Antibody Fv variants against archaeal small ribosomal subunit protein eS6

Target, eS6: MEYKINISNSKTGKSYQQEVKDEKAERLNGARLGESFDGSILGLKGYTLEITGGSDKSGFPMKKGVRGSGRVRILLRRGTGYRPEGRVRKKKTVRGERIDGDIVQINTKVIKEGKKSIDELLGASNPEDSGEKTEEEQKE

Starting Fv, numbered sequentially along each chain: VH: QVKLVESGGGVVQPGRSLRLSCEASGFTIVIYQVHWVRQAPGKGLEWVAVIDALGEDKYYADSVKGRFTISRDNSKNTVFMQMDSLRAEDTAVYYCHRFTYGEYGVEDYWGQGTLVTVSS VL: DIQMTQSPSTLSASVGDRVTITCRASQSVRDWLAWYQQKAGKAPKLLIYKAKNLDSGVPSRFSGSGSETDFTLTISSLQPDDVATYYCQQLYDYPYTFGQGTKVEIK

Co-folded model of the target and the binder:
Amino acid sequence: MEYKINISNSKTGKSYQQEVKDEKAERLNGARLGESFDGSILGLKGYTLEITGGSDKSGFPMKKGVRGSGRVRILLRRGTGYRPEGRVRKKKTVRGERIDGDIVQINTKVIKEGKKSIDELLGASNPEDSGEKTEEEQKE
Amino acid sequence: QVKLVESGGGVVQPGRSLRLSCEASGFTIVIYQVHWVRQAPGKGLEWVAVIDALGEDKYYADSVKGRFTISRDNSKNTVFMQMDSLRAEDTAVYYCHRFTYGEYGVEDYWGQGTLVTVSS
Amino acid sequence: DIQMTQSPSTLSASVGDRVTITCRASQSVRDWLAWYQQKAGKAPKLLIYKAKNLDSGVPSRFSGSGSETDFTLTISSLQPDDVATYYCQQLYDYPYTFGQGTKVEIK
Repeated sequence: MEYKINISNSKTGKSYQQEVKDEKAERLNGARLGESFDGSILGLKGYTLEITGGSDKSGFPMKKGVRGSGRVRILLRRGTGYRPEGRVRKKKTVRGERIDGDIVQINTKVIKEGKKSIDELLGASNPEDSGEKTEEEQKE
Repeated sequence: QVKLVESGGGVVQPGRSLRLSCEASGFTIVIYQVHWVRQAPGKGLEWVAVIDALGEDKYYADSVKGRFTISRDNSKNTVFMQMDSLRAEDTAVYYCHRFTYGEYGVEDYWGQGTLVTVSS
Repeated sequence: DIQMTQSPSTLSASVGDRVTITCRASQSVRDWLAWYQQKAGKAPKLLIYKAKNLDSGVPSRFSGSGSETDFTLTISSLQPDDVATYYCQQLYDYPYTFGQGTKVEIK
């Protein structure tokens, strides 16, 4: 089991991507959109991250307010799809608000920074100096 | 429903030990920091300790450092505090506290507290 | 350690009065400051997070202001239900220290 985690830091304007596998990935199962979690799970000691989105391998997005974790078809919330002659609503396929093993990408945002920059924390696992940075060490 | 429940308080003599538990229900603690906060009778709140989600990073107030140990067992959805070499000034109600004060979500959960009394 | 100094220690006011409680940090905590209300025999309850934001369900007569080192909790019109002890807490750096508390009473 693995998730691709996008990390946006609005204070620095930088974004990062990390992969989490197995036990660390399993910790995120059941977490929902809008929940925050300890960044130490991603090696970001001192950070707090908030889950802002996610999608499965077919690209179906998680939607806040939709119970559960699987794919569901939902009616449009607004009546923009109403026909004059009756109540016809457009259904779209989305996923529930909770993460499960079918998710492949999770989007997060920094809501509290740690003492070290994300570059330093992720760079500490990579002996290369500054210059070109990978936001995540591709070799685990 | 999200709930935290402390247990393990009691009356003990100075120099003895107690182990407090904070059991969570309605959510799993595996992605959260958990804190201990205490309040001596008639006194203010004092932050005591924190453990990170992995259980690797721990911080303690100077008043308890070296005597208290915070730990977690995710399979029991529980955080513990081992309190050794207890002193009279450790007499307090002990709360566990889980919180996140973010832009998109605010969570603030306290247990009901468990009383520890250290007296001869 | 960041010291948090609350003022006053005790405050007596009449119903309808404007009440102001201050909290000063010994160094900048940016906006990482929370305010709590605690009634006798109960756990603290969050009122204000990130210095100025009301928690859900908190009456609008409560407000928070300030940043860096100087913070204020205001009750615009004191009500009997507001009799409690109020604490600030900085959440910037460990240890996450509290102010000593402000007990609010009705005259």

All structures and outcomes here were computed, and none was checked by experiment.

Heavy-chain D52R/Y104L with light-chain Y96H gave much lower predicted affinity than the starting design. Asp52 had sat against target Ser40, near the like-charged Asp38. Tyr104 had packed on target Glu50, and Tyr96 had hydrogen-bonded to target Lys112. Arginine might have seemed a better neighbour for Asp38, but the variant could not be placed reliably, leaving the cause unclear.

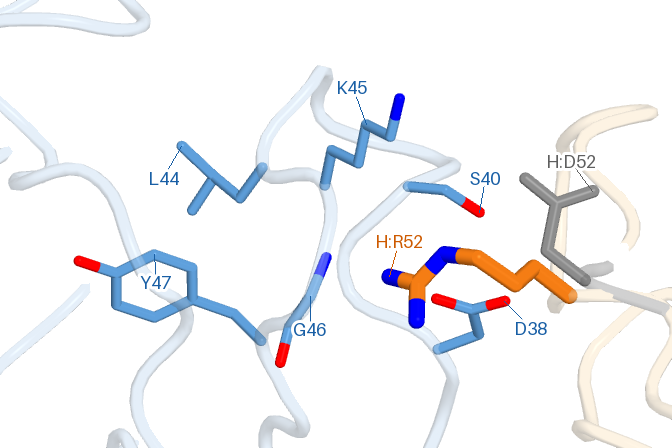
Heavy-chain D52R overlaid on the earlier pose near target Asp38, Ser40 and Lys45, with the old side chain gray, the new one orange and target residues blue. These views use one predicted model apiece and draw its polar contacts as dashes; the text counts only contacts that most of the models share.

With heavy-chain Q33K/G102K and light-chain Y92N, predicted affinity was higher, and this variant became the working design. Lys33 lay against target Asp38 as glutamine had, now with a complementary charge. Lys102 in CDR-H3 grazed target Gly34, Ser36, Glu50 and Ile111, while Asn92 remained marginal. Heavy-chain Tyr101 gained a backbone hydrogen bond to target Ser36 and packing on Lys112, as heavy-chain Tyr104 left Glu50. Light-chain Arg30 also left target Lys11. Better charge matching and a resettled loop may both have helped.

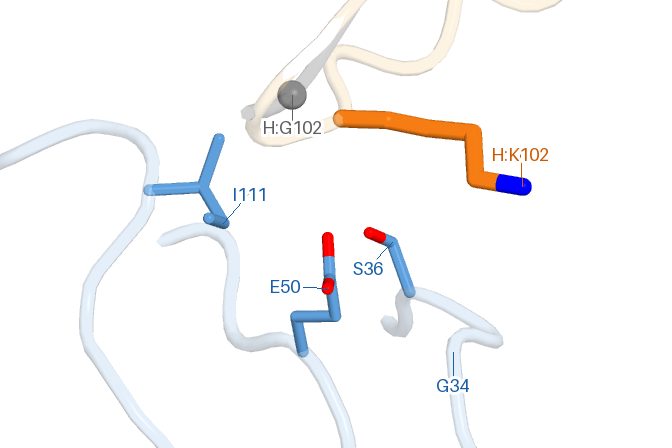
Heavy-chain G102K beside target Gly34, Ser36, Glu50 and Ile111.

Heavy-chain V106A and light-chain D55H also raised predicted affinity and were carried forward. Neither position touched the target steadily, before or after. Heavy-chain Lys102, however, gained a hydrogen bond to the backbone of target Gly34, suggesting an indirect effect on CDR-H3.

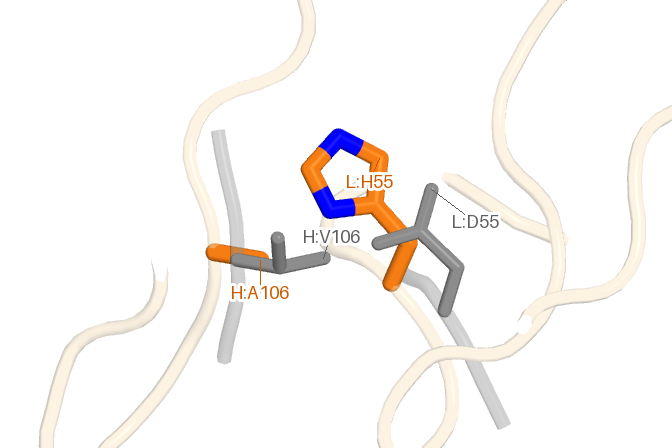
Heavy-chain V106A and light-chain D55H, with no target residue near enough to draw.

Heavy-chain V30K/I31H lowered predicted affinity sharply. In CDR-H1, Val30 had packed on target Arg27, and Ile31 on target Arg27, Glu35, Phe37 and Ile41. Lys30 instead formed a salt bridge with target Glu26, while His31 hydrogen-bonded to target Glu35 and the backbone of Arg27 and Asn29. The pose shifted, and the new polar contacts apparently did not replace the hydrophobic fit.

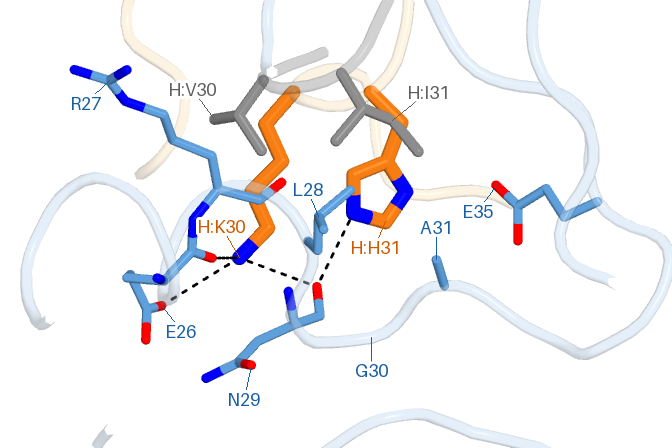
Heavy-chain V30K/I31H near target Glu26, Arg27, Asn29 and Glu35.

Predicted affinity was far lower with heavy-chain K33Y/E103Q. Tyr33 added hydrogen bonds to target Asp38 and the Gly46 backbone. Gln103 still packed on target Lys109 and avoided the charge clash with target Glu50, but lost the salt bridge to Lys109. Each edit removed a charge facing an opposite one, which may have outweighed the new bonds.

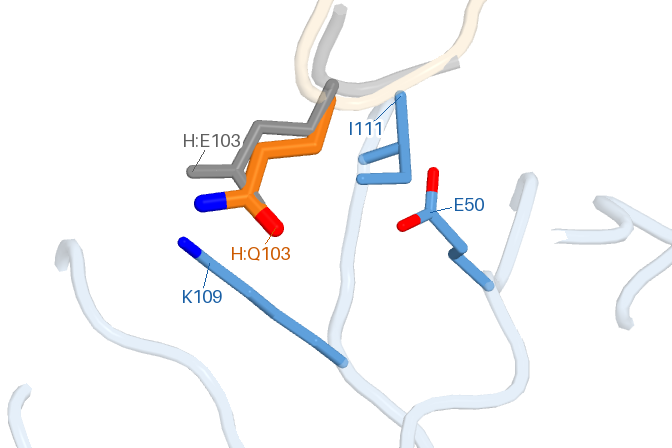
Heavy-chain E103Q beside target Glu50, Lys109 and Ile111.

Heavy-chain V30G/K102G/E107S led to much lower predicted affinity. Gly30 kept the backbone hydrogen bond to target Arg27 but had no side chain to pack there. Gly102 gave up the bond to target Gly34, and neighbouring Tyr101 lost its hold on target Ser36 and Lys112. Position 107 had no steady contact either way. The glycines may have loosened both loops.

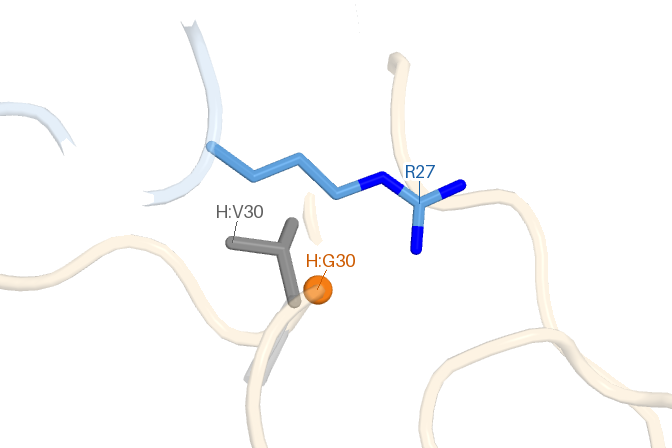
Heavy-chain V30G next to target Arg27.

Heavy-chain V30L/L54S with light-chain L91Q left predicted affinity essentially unchanged, and the working design stayed. Leu30 engaged target Arg27 as valine had. Ser54 in CDR-H2 traded packing on target Lys24 and Ile41 for a backbone hydrogen bond to Ser40. Gln91 kept its bond to target Lys112, which used the binder's backbone and so plausibly tolerated a new side chain.

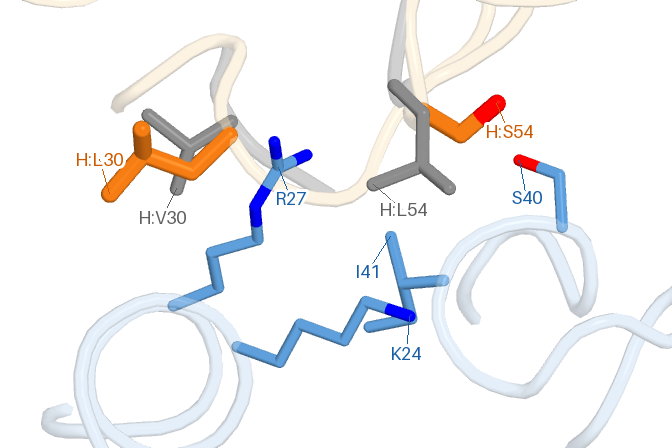
Heavy-chain V30L/L54S near target Lys24, Arg27, Ser40 and Ile41.

For heavy-chain Y32I/L54F/T100A, predicted affinity fell steeply. Ile32 lacked the hydroxyl to replace tyrosine's hydrogen bond with target Glu35, and Ala100 scarcely reached target Ser36, where threonine had packed. Phe54 lay against target Lys24 and Arg27, leaving Ser40 and Ile41. Weaker contact with the target's Glu35–Ser36 strand was one plausible cause.

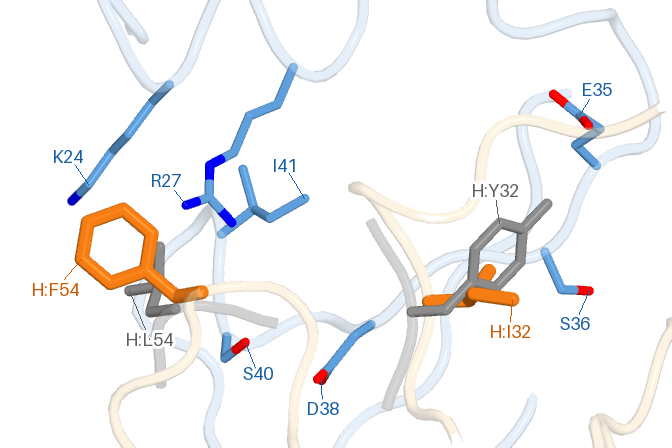
Heavy-chain Y32I/L54F near target Lys24, Arg27, Glu35 and Ser36.

Heavy-chain V30I/D57S and light-chain Y96V produced a large drop in predicted affinity. Ile30 preserved valine's contacts with target Arg27. Ser57, short and neutral, lost aspartate's salt bridge to target Lys45, and Val96 could not hydrogen-bond to target Lys112. The pose moved, perhaps because these lysines had lost partners.

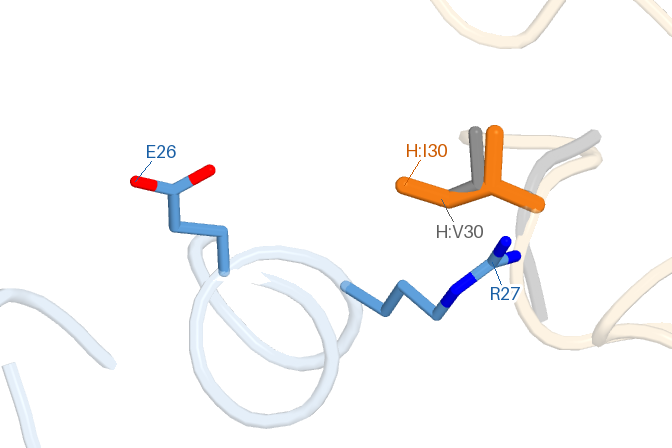
Heavy-chain V30I beside target Glu26 and Arg27.

The variant with heavy-chain Y101S/K102Y and light-chain D93S had far lower predicted affinity. Ser101 retained the backbone bond to target Ser36 but no longer packed on Lys112. Tyr102 rested on target Glu50 instead of bonding to Gly34, and Ser93 lost the salt bridge to target Lys115. The lost ring and charges could each have mattered.

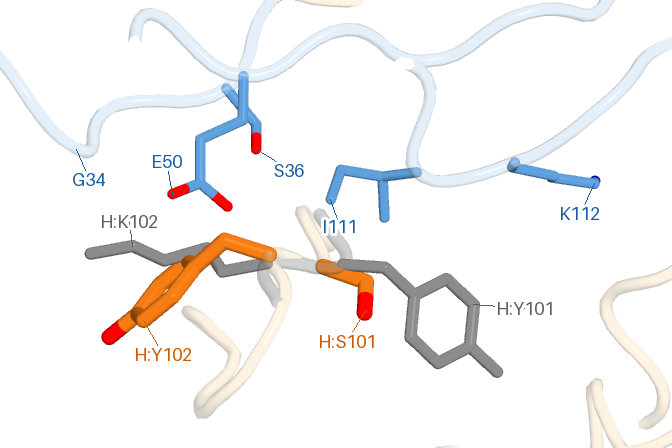
Heavy-chain Y101S/K102Y near target Gly34, Ser36, Glu50 and Lys112.

Heavy-chain D57Y/E103L made predicted affinity much lower. The edits removed the carboxylates that had paired with target Lys45 and Lys109. No dependable pose emerged, so the new contacts were unknown, though neither uncharged replacement could have formed a salt bridge.

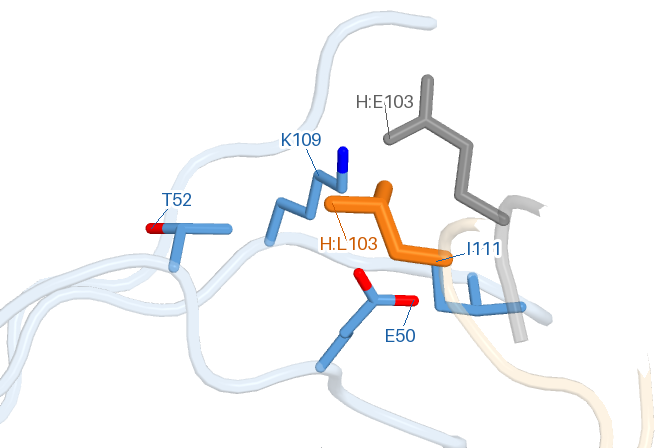
Heavy-chain E103L overlaid on the earlier pose near target Glu50, Lys109 and Ile111.

Predicted affinity dropped far below the working design's with heavy-chain L54H/D57E and light-chain Y96S. Leu54's packing partners had been target Lys24, Ser40 and Ile41, and Tyr96 had reached target Lys112. Glu57 kept a negative charge for target Lys45, so preserving that charge was not sufficient in this combination. The binding position was too uncertain to say more.

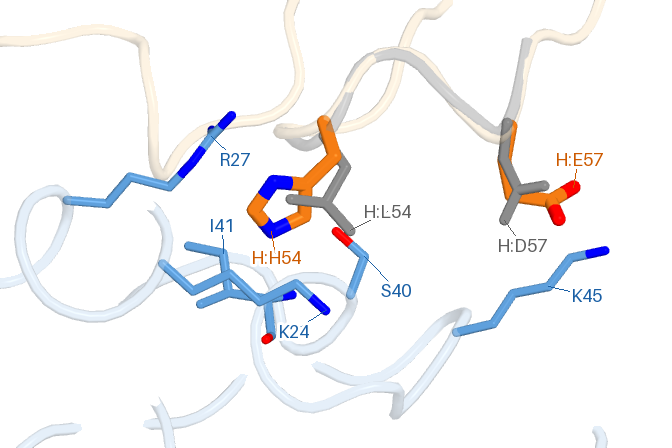
Heavy-chain L54H/D57E overlaid on the earlier pose near target Lys24, Ser40, Ile41 and Lys45.

Heavy-chain I31H with light-chain L91E reduced predicted affinity greatly. His31 again made polar contacts in place of packing on target Phe37 and Ile41, and adjacent Val30 lost target Arg27. Glu91 kept the backbone bond to target Lys112 without forming a salt bridge. Both His31 variants pointed toward a hydrophobic preference here, although neither isolated the edit.

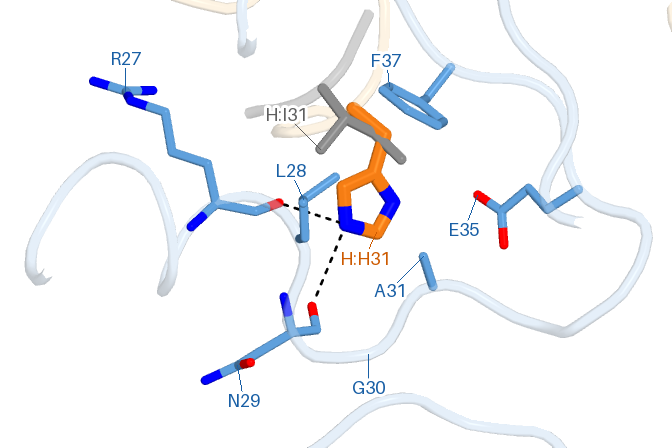
Heavy-chain I31H among target Arg27, Asn29, Ala31, Glu35 and Phe37.

Heavy-chain E103K and light-chain W32D gave markedly lower predicted affinity. Lys103 put a positive charge beside target Lys109, where a salt bridge had been. Asp32 in CDR-L1 hardly reached target Lys112, on which tryptophan had packed. Opposite charge appeared a poor substitute for a broad ring against that lysine, though the reversal at 103 might alone have explained the drop.

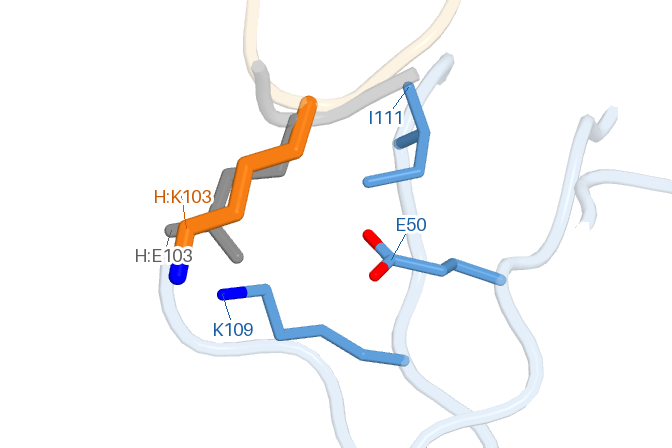
Heavy-chain E103K beside target Glu50, Lys109 and Ile111.

With heavy-chain L54S/D57W/E103Y, predicted affinity was much lower. The complex could not be modelled with confidence. Ser54 had been tolerated in an earlier combination, making the aromatic replacements for the acidic partners of target Lys45 and Lys109 the likelier cause.

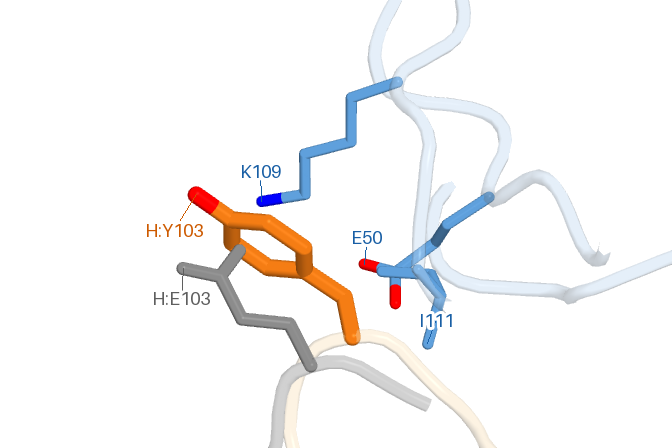
Heavy-chain E103Y overlaid on the earlier pose near target Glu50, Lys109 and Ile111.

Heavy-chain V34M with light-chain R30K yielded higher predicted affinity and became the working design. Met34, like valine, made no steady target contact. Lys30 came near the like-charged target Lys11, whereas arginine had made no steady contact. These contacts did not explain the gain.

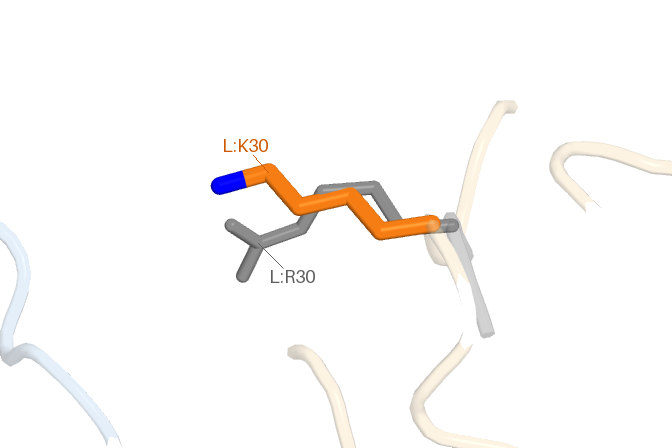
Light-chain R30K, with no target residue near enough to draw.

That variant was the best overall, with a confidently modelled interface and far higher predicted affinity than the start. It carried heavy-chain Q33K/V34M/G102K/V106A and light-chain R30K/D55H/Y92N.

Final Fv: VH: QVKLVESGGGVVQPGRSLRLSCEASGFTIVIYKMHWVRQAPGKGLEWVAVIDALGEDKYYADSVKGRFTISRDNSKNTVFMQMDSLRAEDTAVYYCHRFTYKEYGAEDYWGQGTLVTVSS VL: DIQMTQSPSTLSASVGDRVTITCRASQSVKDWLAWYQQKAGKAPKLLIYKAKNLHSGVPSRFSGSGSETDFTLTISSLQPDDVATYYCQQLNDYPYTFGQGTKVEIK

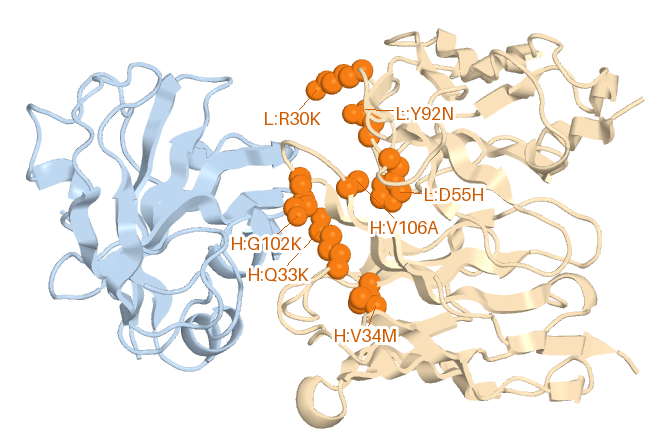
The final complex, with the target pale blue, the binder pale orange and changed side chains as orange spheres.

Because edits came in groups, the preferences at single positions remained inferences. The predictions favored aliphatic side chains at heavy-chain 30 and 31, against target Arg27, Phe37 and Ile41. Along the adjoining target strand, they favored heavy-chain Tyr32 at Glu35, Thr100 and Tyr101 at Ser36, and lysines at 33 and 102 for Asp38 and the Gly34 backbone.

Target Lys45, Lys109 and Lys115 were best met by acids: heavy-chain Asp57 and Glu103 and light-chain Asp93. Target Lys112 suited aromatic packing from heavy-chain Tyr101 and light-chain Trp32. Light-chain Tyr96 also seemed worth keeping, although its bond to Lys112 was absent from the final model. Heavy-chain 54 and light-chain 91 allowed some variation. The predictions argued against removing those acids or rings, placing histidine at heavy-chain 31 or glycines at heavy-chain 30 and 102, and trading established packing or salt bridges for extra hydrogen bonds.